Minibinder design against an AB hydrolase-1 domain-containing protein

The target was an AB hydrolase-1 domain-containing protein.

Target sequence: MSNEPVSNGTIVLIHGLWMTPLSWEYWISSLKSKGYTVLAPGWPGVDDRTPQQIRDDPKPMANKSIDEICDHYTEIITRLPEPPIIIGHSFGGLFVQILLSRGLGSAGIAICPANPAGVFALPLSTVRATLPVLSNPFDYESTVKISESEFRYCFGNTVSEEESKALYDRYSIPSIAHVLWQGAIGGIVHPKGVLHVDFGKSDRAPLLLISGSKDHVVPPQTVKKEMKAYQKGSGFVEYKEFEGRSHGIVNERGWEEVLEYALEFVKRDKSLA

Starting binder sequence: RLTDEEYDAILDFLELMEADLDYAEENGLGDDSVFDDDDDDDDDDDDSVSIEELREYLNDFRRRLRRHRRRDR

Structure prediction before any mutation:
Amino acid sequence: MSNEPVSNGTIVLIHGLWMTPLSWEYWISSLKSKGYTVLAPGWPGVDDRTPQQIRDDPKPMANKSIDEICDHYTEIITRLPEPPIIIGHSFGGLFVQILLSRGLGSAGIAICPANPAGVFALPLSTVRATLPVLSNPFDYESTVKISESEFRYCFGNTVSEEESKALYDRYSIPSIAHVLWQGAIGGIVHPKGVLHVDFGKSDRAPLLLISGSKDHVVPPQTVKKEMKAYQKGSGFVEYKEFEGRSHGIVNERGWEEVLEYALEFVKRDKSLA
Amino acid sequence: RLTDEEYDAILDFLELMEADLDYAEENGLGDDSVFDDDDDDDDDDDDSVSIEELREYLNDFRRRLRRHRRRDR
């Protein structure tokens, strides 16, 4: 029992739409080297499959819901001996906010997060990123492919076409149509549903909201609206924008700076509590 | 299938998107968070979907959705 090395604690990494835990590969390696226990569980239906396995058979993801995904992470987190740091990207950043609102975690870092209920921002780039992949609503319970050009607009807009293709080939998977539509309309039709976040929760764990200035999917003005919603409450929240970074911020050049900022946030926050 | 409530919610969301396109055109925007995407020199916005193309997507989507709704009934 006492023979095990002392960990710096547990970090749970939550991937976004179009991605798997592989998108966290550089973070996992770096955080483990710093003495953290790192968990990066895939969404239900993604699980521990490679991107190629998922592209070959996306059916296990079909009709999974945000409710199921958040319950999955809740089960993982509540079984840990101590509350983890929760870090999420894109839809995973929305899930961080939902999980913190449920009272989970010791700190949350939401990177380029999708919107919770009550935060409406559809800037032109977000419509451009979203509308083409919503073109198939008749199969609401299916998966939706992302094309290389759609991926480049969303994740590869700060790198060369060749680099964007390499990212696409390595990381991308089809999306879950149900999750996409829940994100788009769930906060409108069910404002107290799964996308509900108690922005005013006074005992919420500290939250860091991160944006990239070149993010086409969730641009800075969207994340600033979320920041404003939290600022009316008493829970600790911080906003950080990284200049020149896209929605693909977690694994494009300079990802180390983002990781270090997140860790410094966590360390400062614990000293203040 | 989709329920009537889900059809209505999707149609409402498409109206919100169309309103944002209308706002962008009327105001020459860019403006709220005009990305350097309006700068064509280094960006790939020549490959991006234009507002006109987005309206075509919306119109096609709306027509197909209403057609499917009638078939589902």

The structures and binding effects described here, however plausible, were all computed and never measured.

The first variant put serine in place of Leu14 and tyrosine in place of Asp20 in the binder's first helix, leucine in place of loop residue Val49, and valine in place of Leu65 in the second helix. The starting binder had no reliable placement on the target, so none had known contacts. With these mutations introduced, binding was predicted to weaken. The variant could not be placed either, leaving the cause unclear, and the start remained the working design.

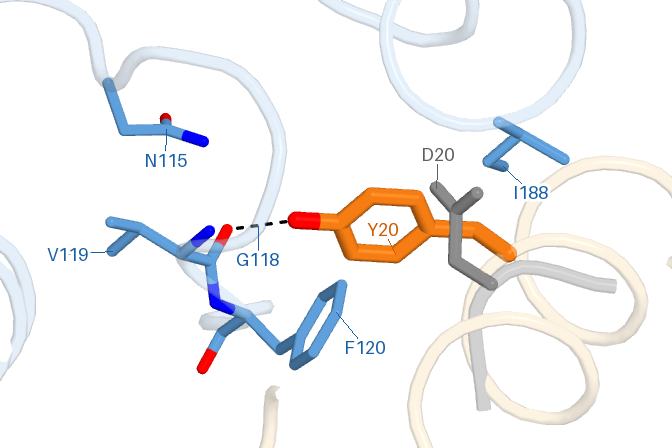
Tyrosine (orange) in place of Asp20 (gray, from the old binder overlaid on the new pose), with target residues including Phe120 and Ile188 in blue. Dashes in these pictures mark polar contacts in a single prediction; a bond that most other predictions lack is treated as absent in the text.

Next came glutamate in place of the binder's Asp37, a loop residue with no established contacts. The target was predicted to find this an essentially unchanged partner. The mutation kept the negative charge, the binding position stayed uncertain, and it was not retained.

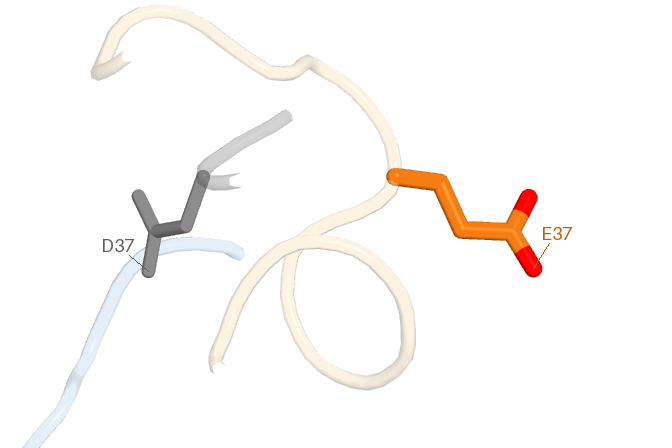
Glutamate in place of Asp37, old binder overlaid, with no target residue close enough to draw.

Another variant had glutamate in place of Phe13 in the binder's first helix, again with no known contacts. Given this mutation, the binder was expected to bind worse, and it was set aside. No dependable pose emerged, though exchanging an aromatic ring for a charge may have removed useful hydrophobic surface.

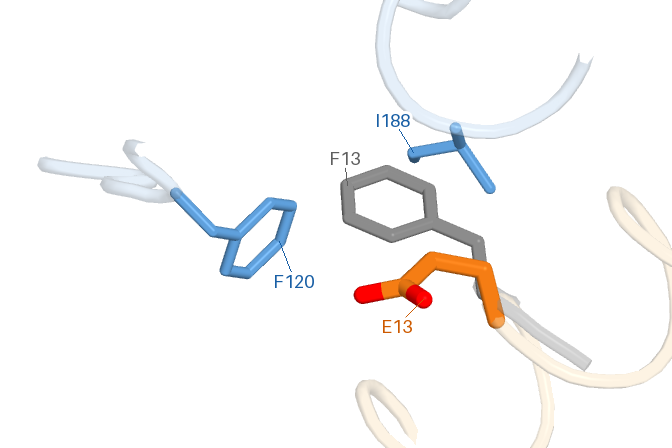
Glutamate in place of Phe13, old binder overlaid, with target Phe120 and Ile188.

The binder then received methionine in place of Ile10 in the first helix, serine in place of Asp46 in the loop, and methionine in place of Tyr57 in the second helix, all still without defined contacts. The predicted interface was far better, and this became the working design. A credible pose appeared, with Met10 against the target's Trp181 and Ile185, Met57 against its Leu131 and Pro132, and Ser46 making no lasting contact. Flexible, nonpolar methionines plausibly suited these hydrophobic target helices, but no mutation was tested alone.

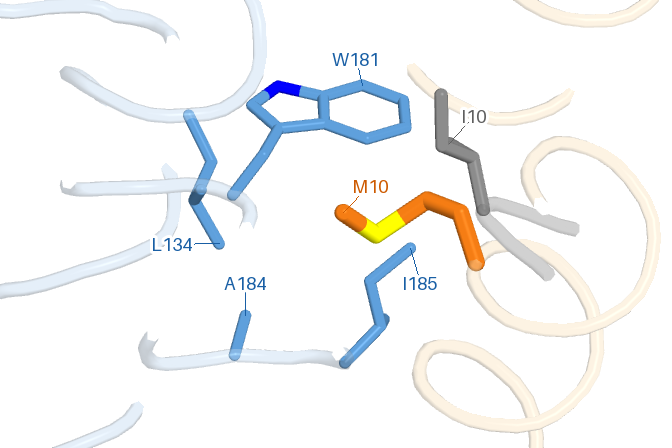
Methionine in place of Ile10, with target Leu134, Trp181, Ala184 and Ile185.

Valine was tried in place of Phe61, which reached from the binder's second helix to the target's Leu134, Ser135, Phe138 and Trp181. With it introduced, predicted binding stayed about the same, and the phenylalanine was kept. Val61 touched only Ser135 and Phe138, and the binder's Leu2 lost target Trp181, while the backbone of its Asp37 gained a hydrogen bond to target Lys214. The full aromatic ring was apparently dispensable.

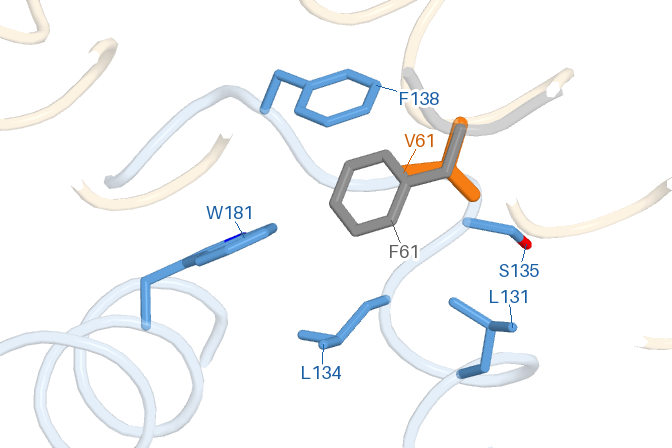
Valine in place of Phe61, with target Leu134, Ser135, Phe138 and Trp181.

The next mutation was threonine in place of the binder's Asp45, a loop residue with no consistent target contact. The target was predicted to find this much the same partner. Thr45 also stayed free, suggesting that the charge here mattered little, and the mutation was not adopted.

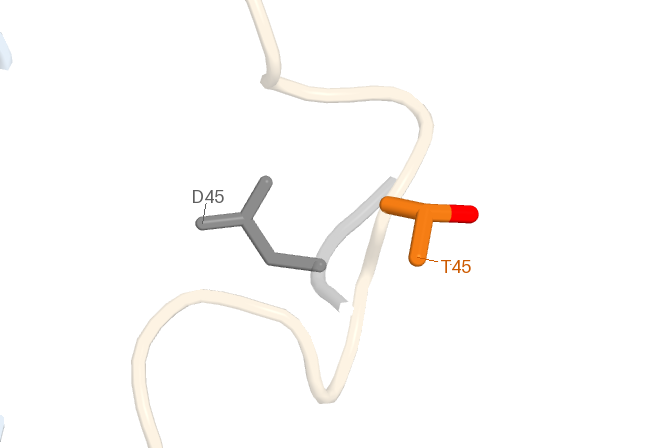
Threonine in place of Asp45, old binder overlaid, with no target residue in drawing range.

One variant combined arginine in place of Glu6, isoleucine in place of Asp31 and glutamine in place of Arg64. In the binder's first helix, Glu6 had rested on target Ile185, while Asp31 in the loop had no regular partner. Arg64, in the second helix, had hydrogen-bonded to the backbone of target Ser135 and leaned on Phe138. Given these mutations, the binder was expected to bind far worse, and they were dropped. It no longer had a reliable pose. Reversing a charge at the interface or shortening the hydrogen-bond donor could each have contributed.

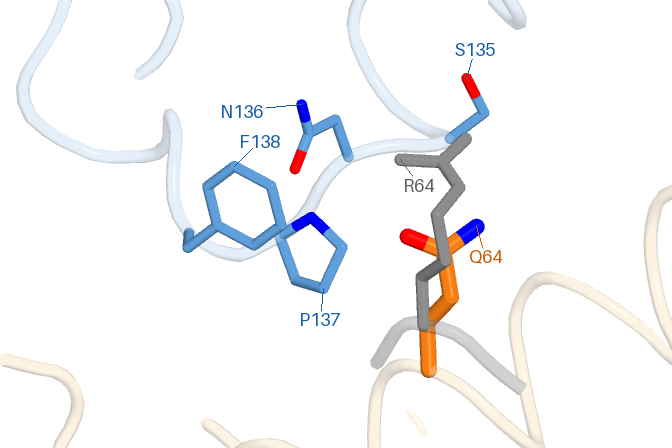
Glutamine in place of Arg64, with target Ser135, Asn136, Pro137 and Phe138.

Asparagine then went in place of the binder's Asp47, a loop residue that only grazed target Arg128. The predicted interface was about equal to that of the working design, which was kept. Asn47 held no steady contact, although the binder's Met10 and Phe13 both picked up target Leu134. Any attraction between the aspartate and the arginine was probably unimportant.

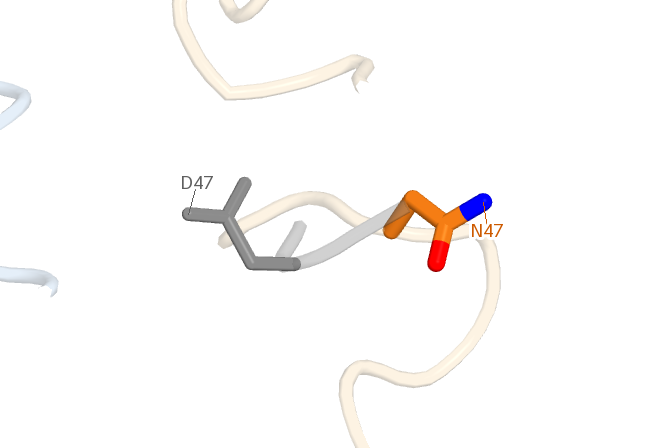
Asparagine in place of Asp47, old binder overlaid, with no target residue near enough to show.

Another variant carried lysine in place of Leu2, phenylalanine in place of Ala9 and alanine in place of Leu65. Near the binder's N-terminus, Leu2 had lain against target Tyr140 and Trp181. Ala9 in the first helix had met target Ile185, and Leu65 in the second had brushed target Phe138 and Trp181. With these introduced, predicted binding weakened greatly, and the variant was discarded. Its placement became uncertain. A charge beside aromatic rings, crowding at position 9 and lost packing at position 65 were all possible causes.

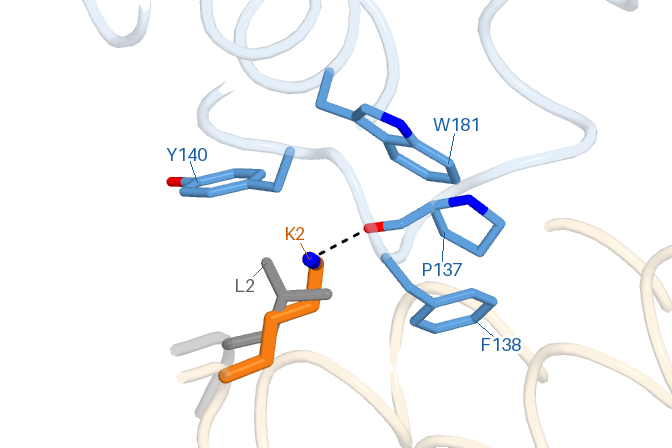
Lysine in place of Leu2, with target Pro137, Phe138, Tyr140 and Trp181.

A single mutation put valine in place of the binder's Arg64, the residue that bonded to the backbone of target Ser135 and touched Phe138. The target was predicted to find this a looser partner, so arginine stayed. Val64 kept Phe138 but could not form the hydrogen bond. The binder's Leu2 and Glu6 also lost target Trp181 and Ile185, respectively, while its Ile51 gained target Leu124. Together with the glutamine variant, this suggested a preference for a long donor, although valine's poor fit in helices may also have counted.

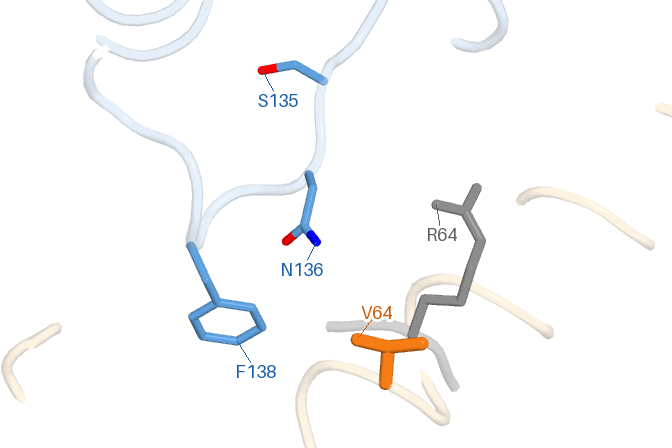
Valine in place of Arg64, with target Ser135, Asn136 and Phe138.

Histidine was tried in place of Leu58, which made only glancing contact with target Leu131 from the binder's second helix. Given this mutation, the binder was expected to bind worse, and it was not kept. His58 touched Leu131 just as lightly. The binder's Phe13 gained target Leu134 and its Asp37 gained Lys214, while its Leu2 lost Trp181. These shifts did not explain the result, but leucine may have supported the binder's own core better.

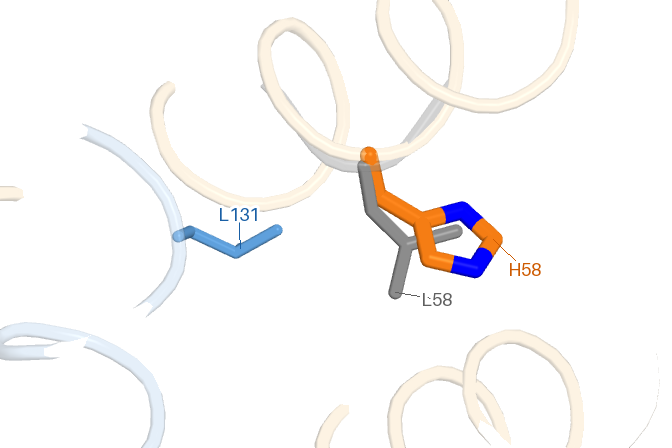
Histidine in place of Leu58, with target Leu131.

Leucine was then put in place of the binder's Phe61, which still touched target Leu134, Ser135, Phe138 and Trp181. The predicted interface was better, and this became the working design. Leu61 gave up Phe138 but held the other three, even as the binder's Leu2 lost target Trp181 and its Glu6 lost Ile185. Leucine perhaps fitted more comfortably than the ring while still reaching Leu134 and Trp181, which valine had not.

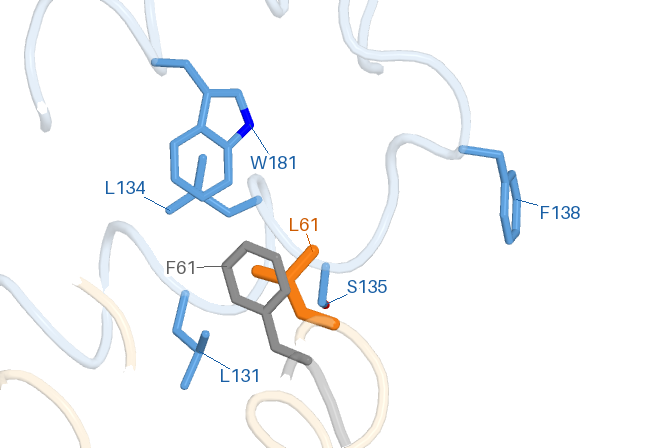
Leucine in place of Phe61, with target Leu131, Leu134, Ser135, Phe138 and Trp181.

The next variant had isoleucine in place of Leu2, glutamate in place of Asp12, tyrosine in place of Phe13 and proline in place of Val49. The binder's Leu2 had touched target Tyr140, and its Val49 target Arg128. In its first helix, Asp12 had been free, while Phe13 sat among target Phe120, Leu122, Ala184 and Ile185. With these introduced, predicted binding improved, and all were carried into the working design.

The binder shifted on the target. Ile2 kept Tyr140, Tyr13 added target Ile188 to the ring's earlier partners, Glu12 grazed Ile188, and the backbone of Pro49 hydrogen-bonded to Arg128. The binder's Glu6 bonded to Tyr140 and regained Ile185, its Ala9 reached Ile188, and its Leu58 drew back from target Leu131. Broader hydrophobic coverage and a stiffer loop may have helped, but the credit could not be divided.

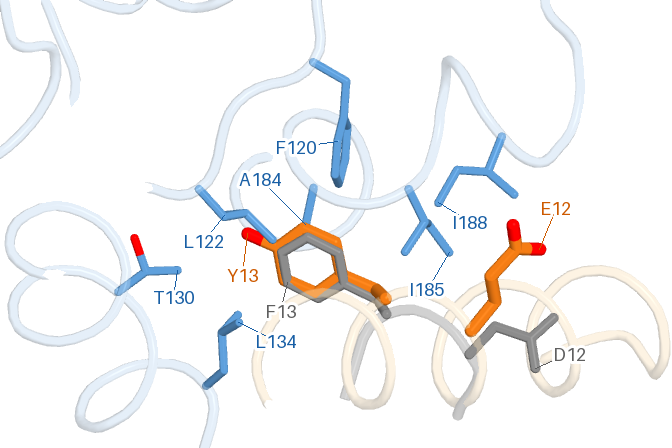
Tyrosine in place of Phe13 and glutamate in place of Asp12, with target Phe120, Leu122, Ala184, Ile185 and Ile188.

Phenylalanine was tried in place of Asp20, which rested on target Leu122 from the binder's first helix. The target was predicted to find this a looser partner, and aspartate was retained. Phe20 touched the same leucine and nothing more. The contacts gave no clear cause, though the ring may have been left largely exposed to water.

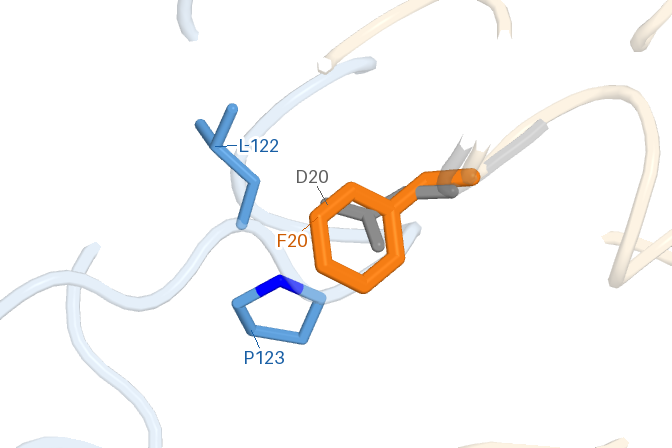
Phenylalanine in place of Asp20, with target Leu122 and Pro123.

Another variant combined glutamine in place of Met17, tryptophan in place of Leu29 and valine in place of Leu58. From the binder's first helix, Met17 had covered target Val127, Thr130 and Leu131. Its Leu29, in the loop, had skimmed target Leu124, and its Leu58 target Leu131. Given these mutations, the binder was expected to bind far worse, and none was kept. Gln17 touched only Leu122 and Val127, while Trp29 and Val58 settled against Leu124 and Leu131, respectively. The binder's Pro49 lost its bond to target Arg128, and its Ile51 lost Leu124. A polar amide on a hydrophobic patch was a plausible cause, though not an isolated one.

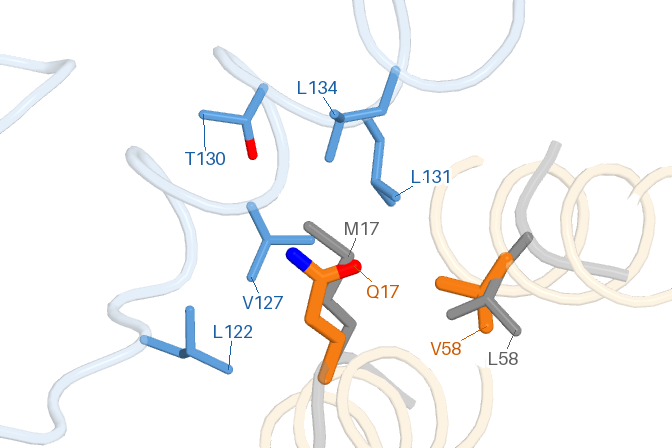
Glutamine in place of Met17 and valine in place of Leu58, with target Leu122, Val127, Thr130 and Leu131.

Leucine went in place of His68, which touched target Phe138 from late in the binder's second helix. The predicted interface was better, making this the working design. Leu68 met both Pro137 and Phe138, and the binder's Arg67 and Arg71 joined it on Phe138, although its Glu6 lost the bond to target Tyr140. A nonpolar, helix-favoring side chain probably suited these hydrophobic rings better than histidine.

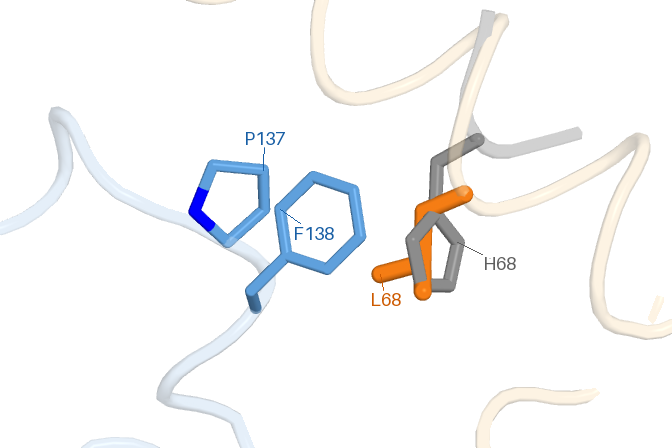
Leucine in place of His68, with target Pro137 and Phe138.

Alanine was tried in place of the binder's Ser33, a loop residue without a steady target partner. With it introduced, predicted binding stayed about the same, and serine was kept. Ala33 likewise made no lasting contact, and the return of the bond between binder Glu6 and target Tyr140 brought no evident benefit.

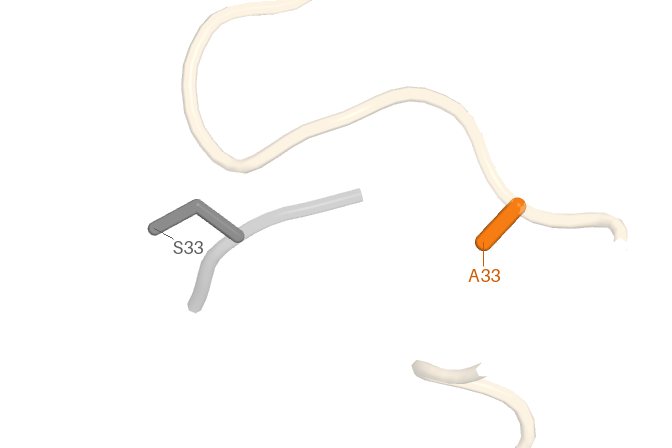
Alanine in place of Ser33, old binder overlaid, with no target residue close enough to draw.

The best design overall was the one completed by Leu68, which also carried Ile2, Met10, Glu12, Tyr13, Ser46, Pro49, Met57 and Leu61. It had a confidently modelled interface and was predicted to bind far better than the start.

Final binder sequence: RITDEEYDAMLEYLELMEADLDYAEENGLGDDSVFDDDDDDDDDDSDSPSIEELREMLNDLRRRLRRLRRRDR

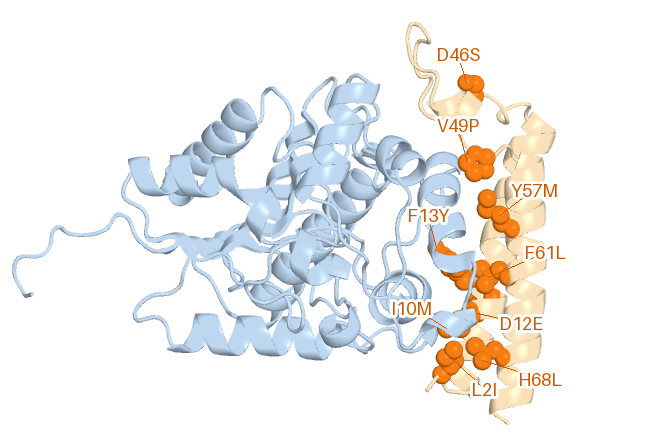
The final complex, with the target in pale blue, the binder in pale orange and side chains that differ from the start as orange spheres.

The predictions favored a largely hydrophobic face built from both binder helices. On the first, they favored a small Ala9 against target Ile185 and Ile188, methionine at 10 against Tyr140, Trp181 and Ile185, an aromatic ring at 13 between Phe120 and Ile185, and methionine at 17 over Val127, Thr130 and Leu131. Much of that evidence came from grouped mutations. On the second, they favored methionine at 57, also from a group, against target Leu131 and Pro132. Single mutations supported leucine at 61 against target Leu134 and Trp181, arginine at 64 bonding to the Ser135 backbone, and leucine at 68 on Pro137 and Phe138.

The predictions argued against glutamate at binder position 13, an aromatic ring at 20, and replacing Leu58 or Arg64. Small changes at loop positions 33, 37, 45 and 47 made little predicted difference, so the more promising ground was the close fit of nonpolar side chains on the two helices.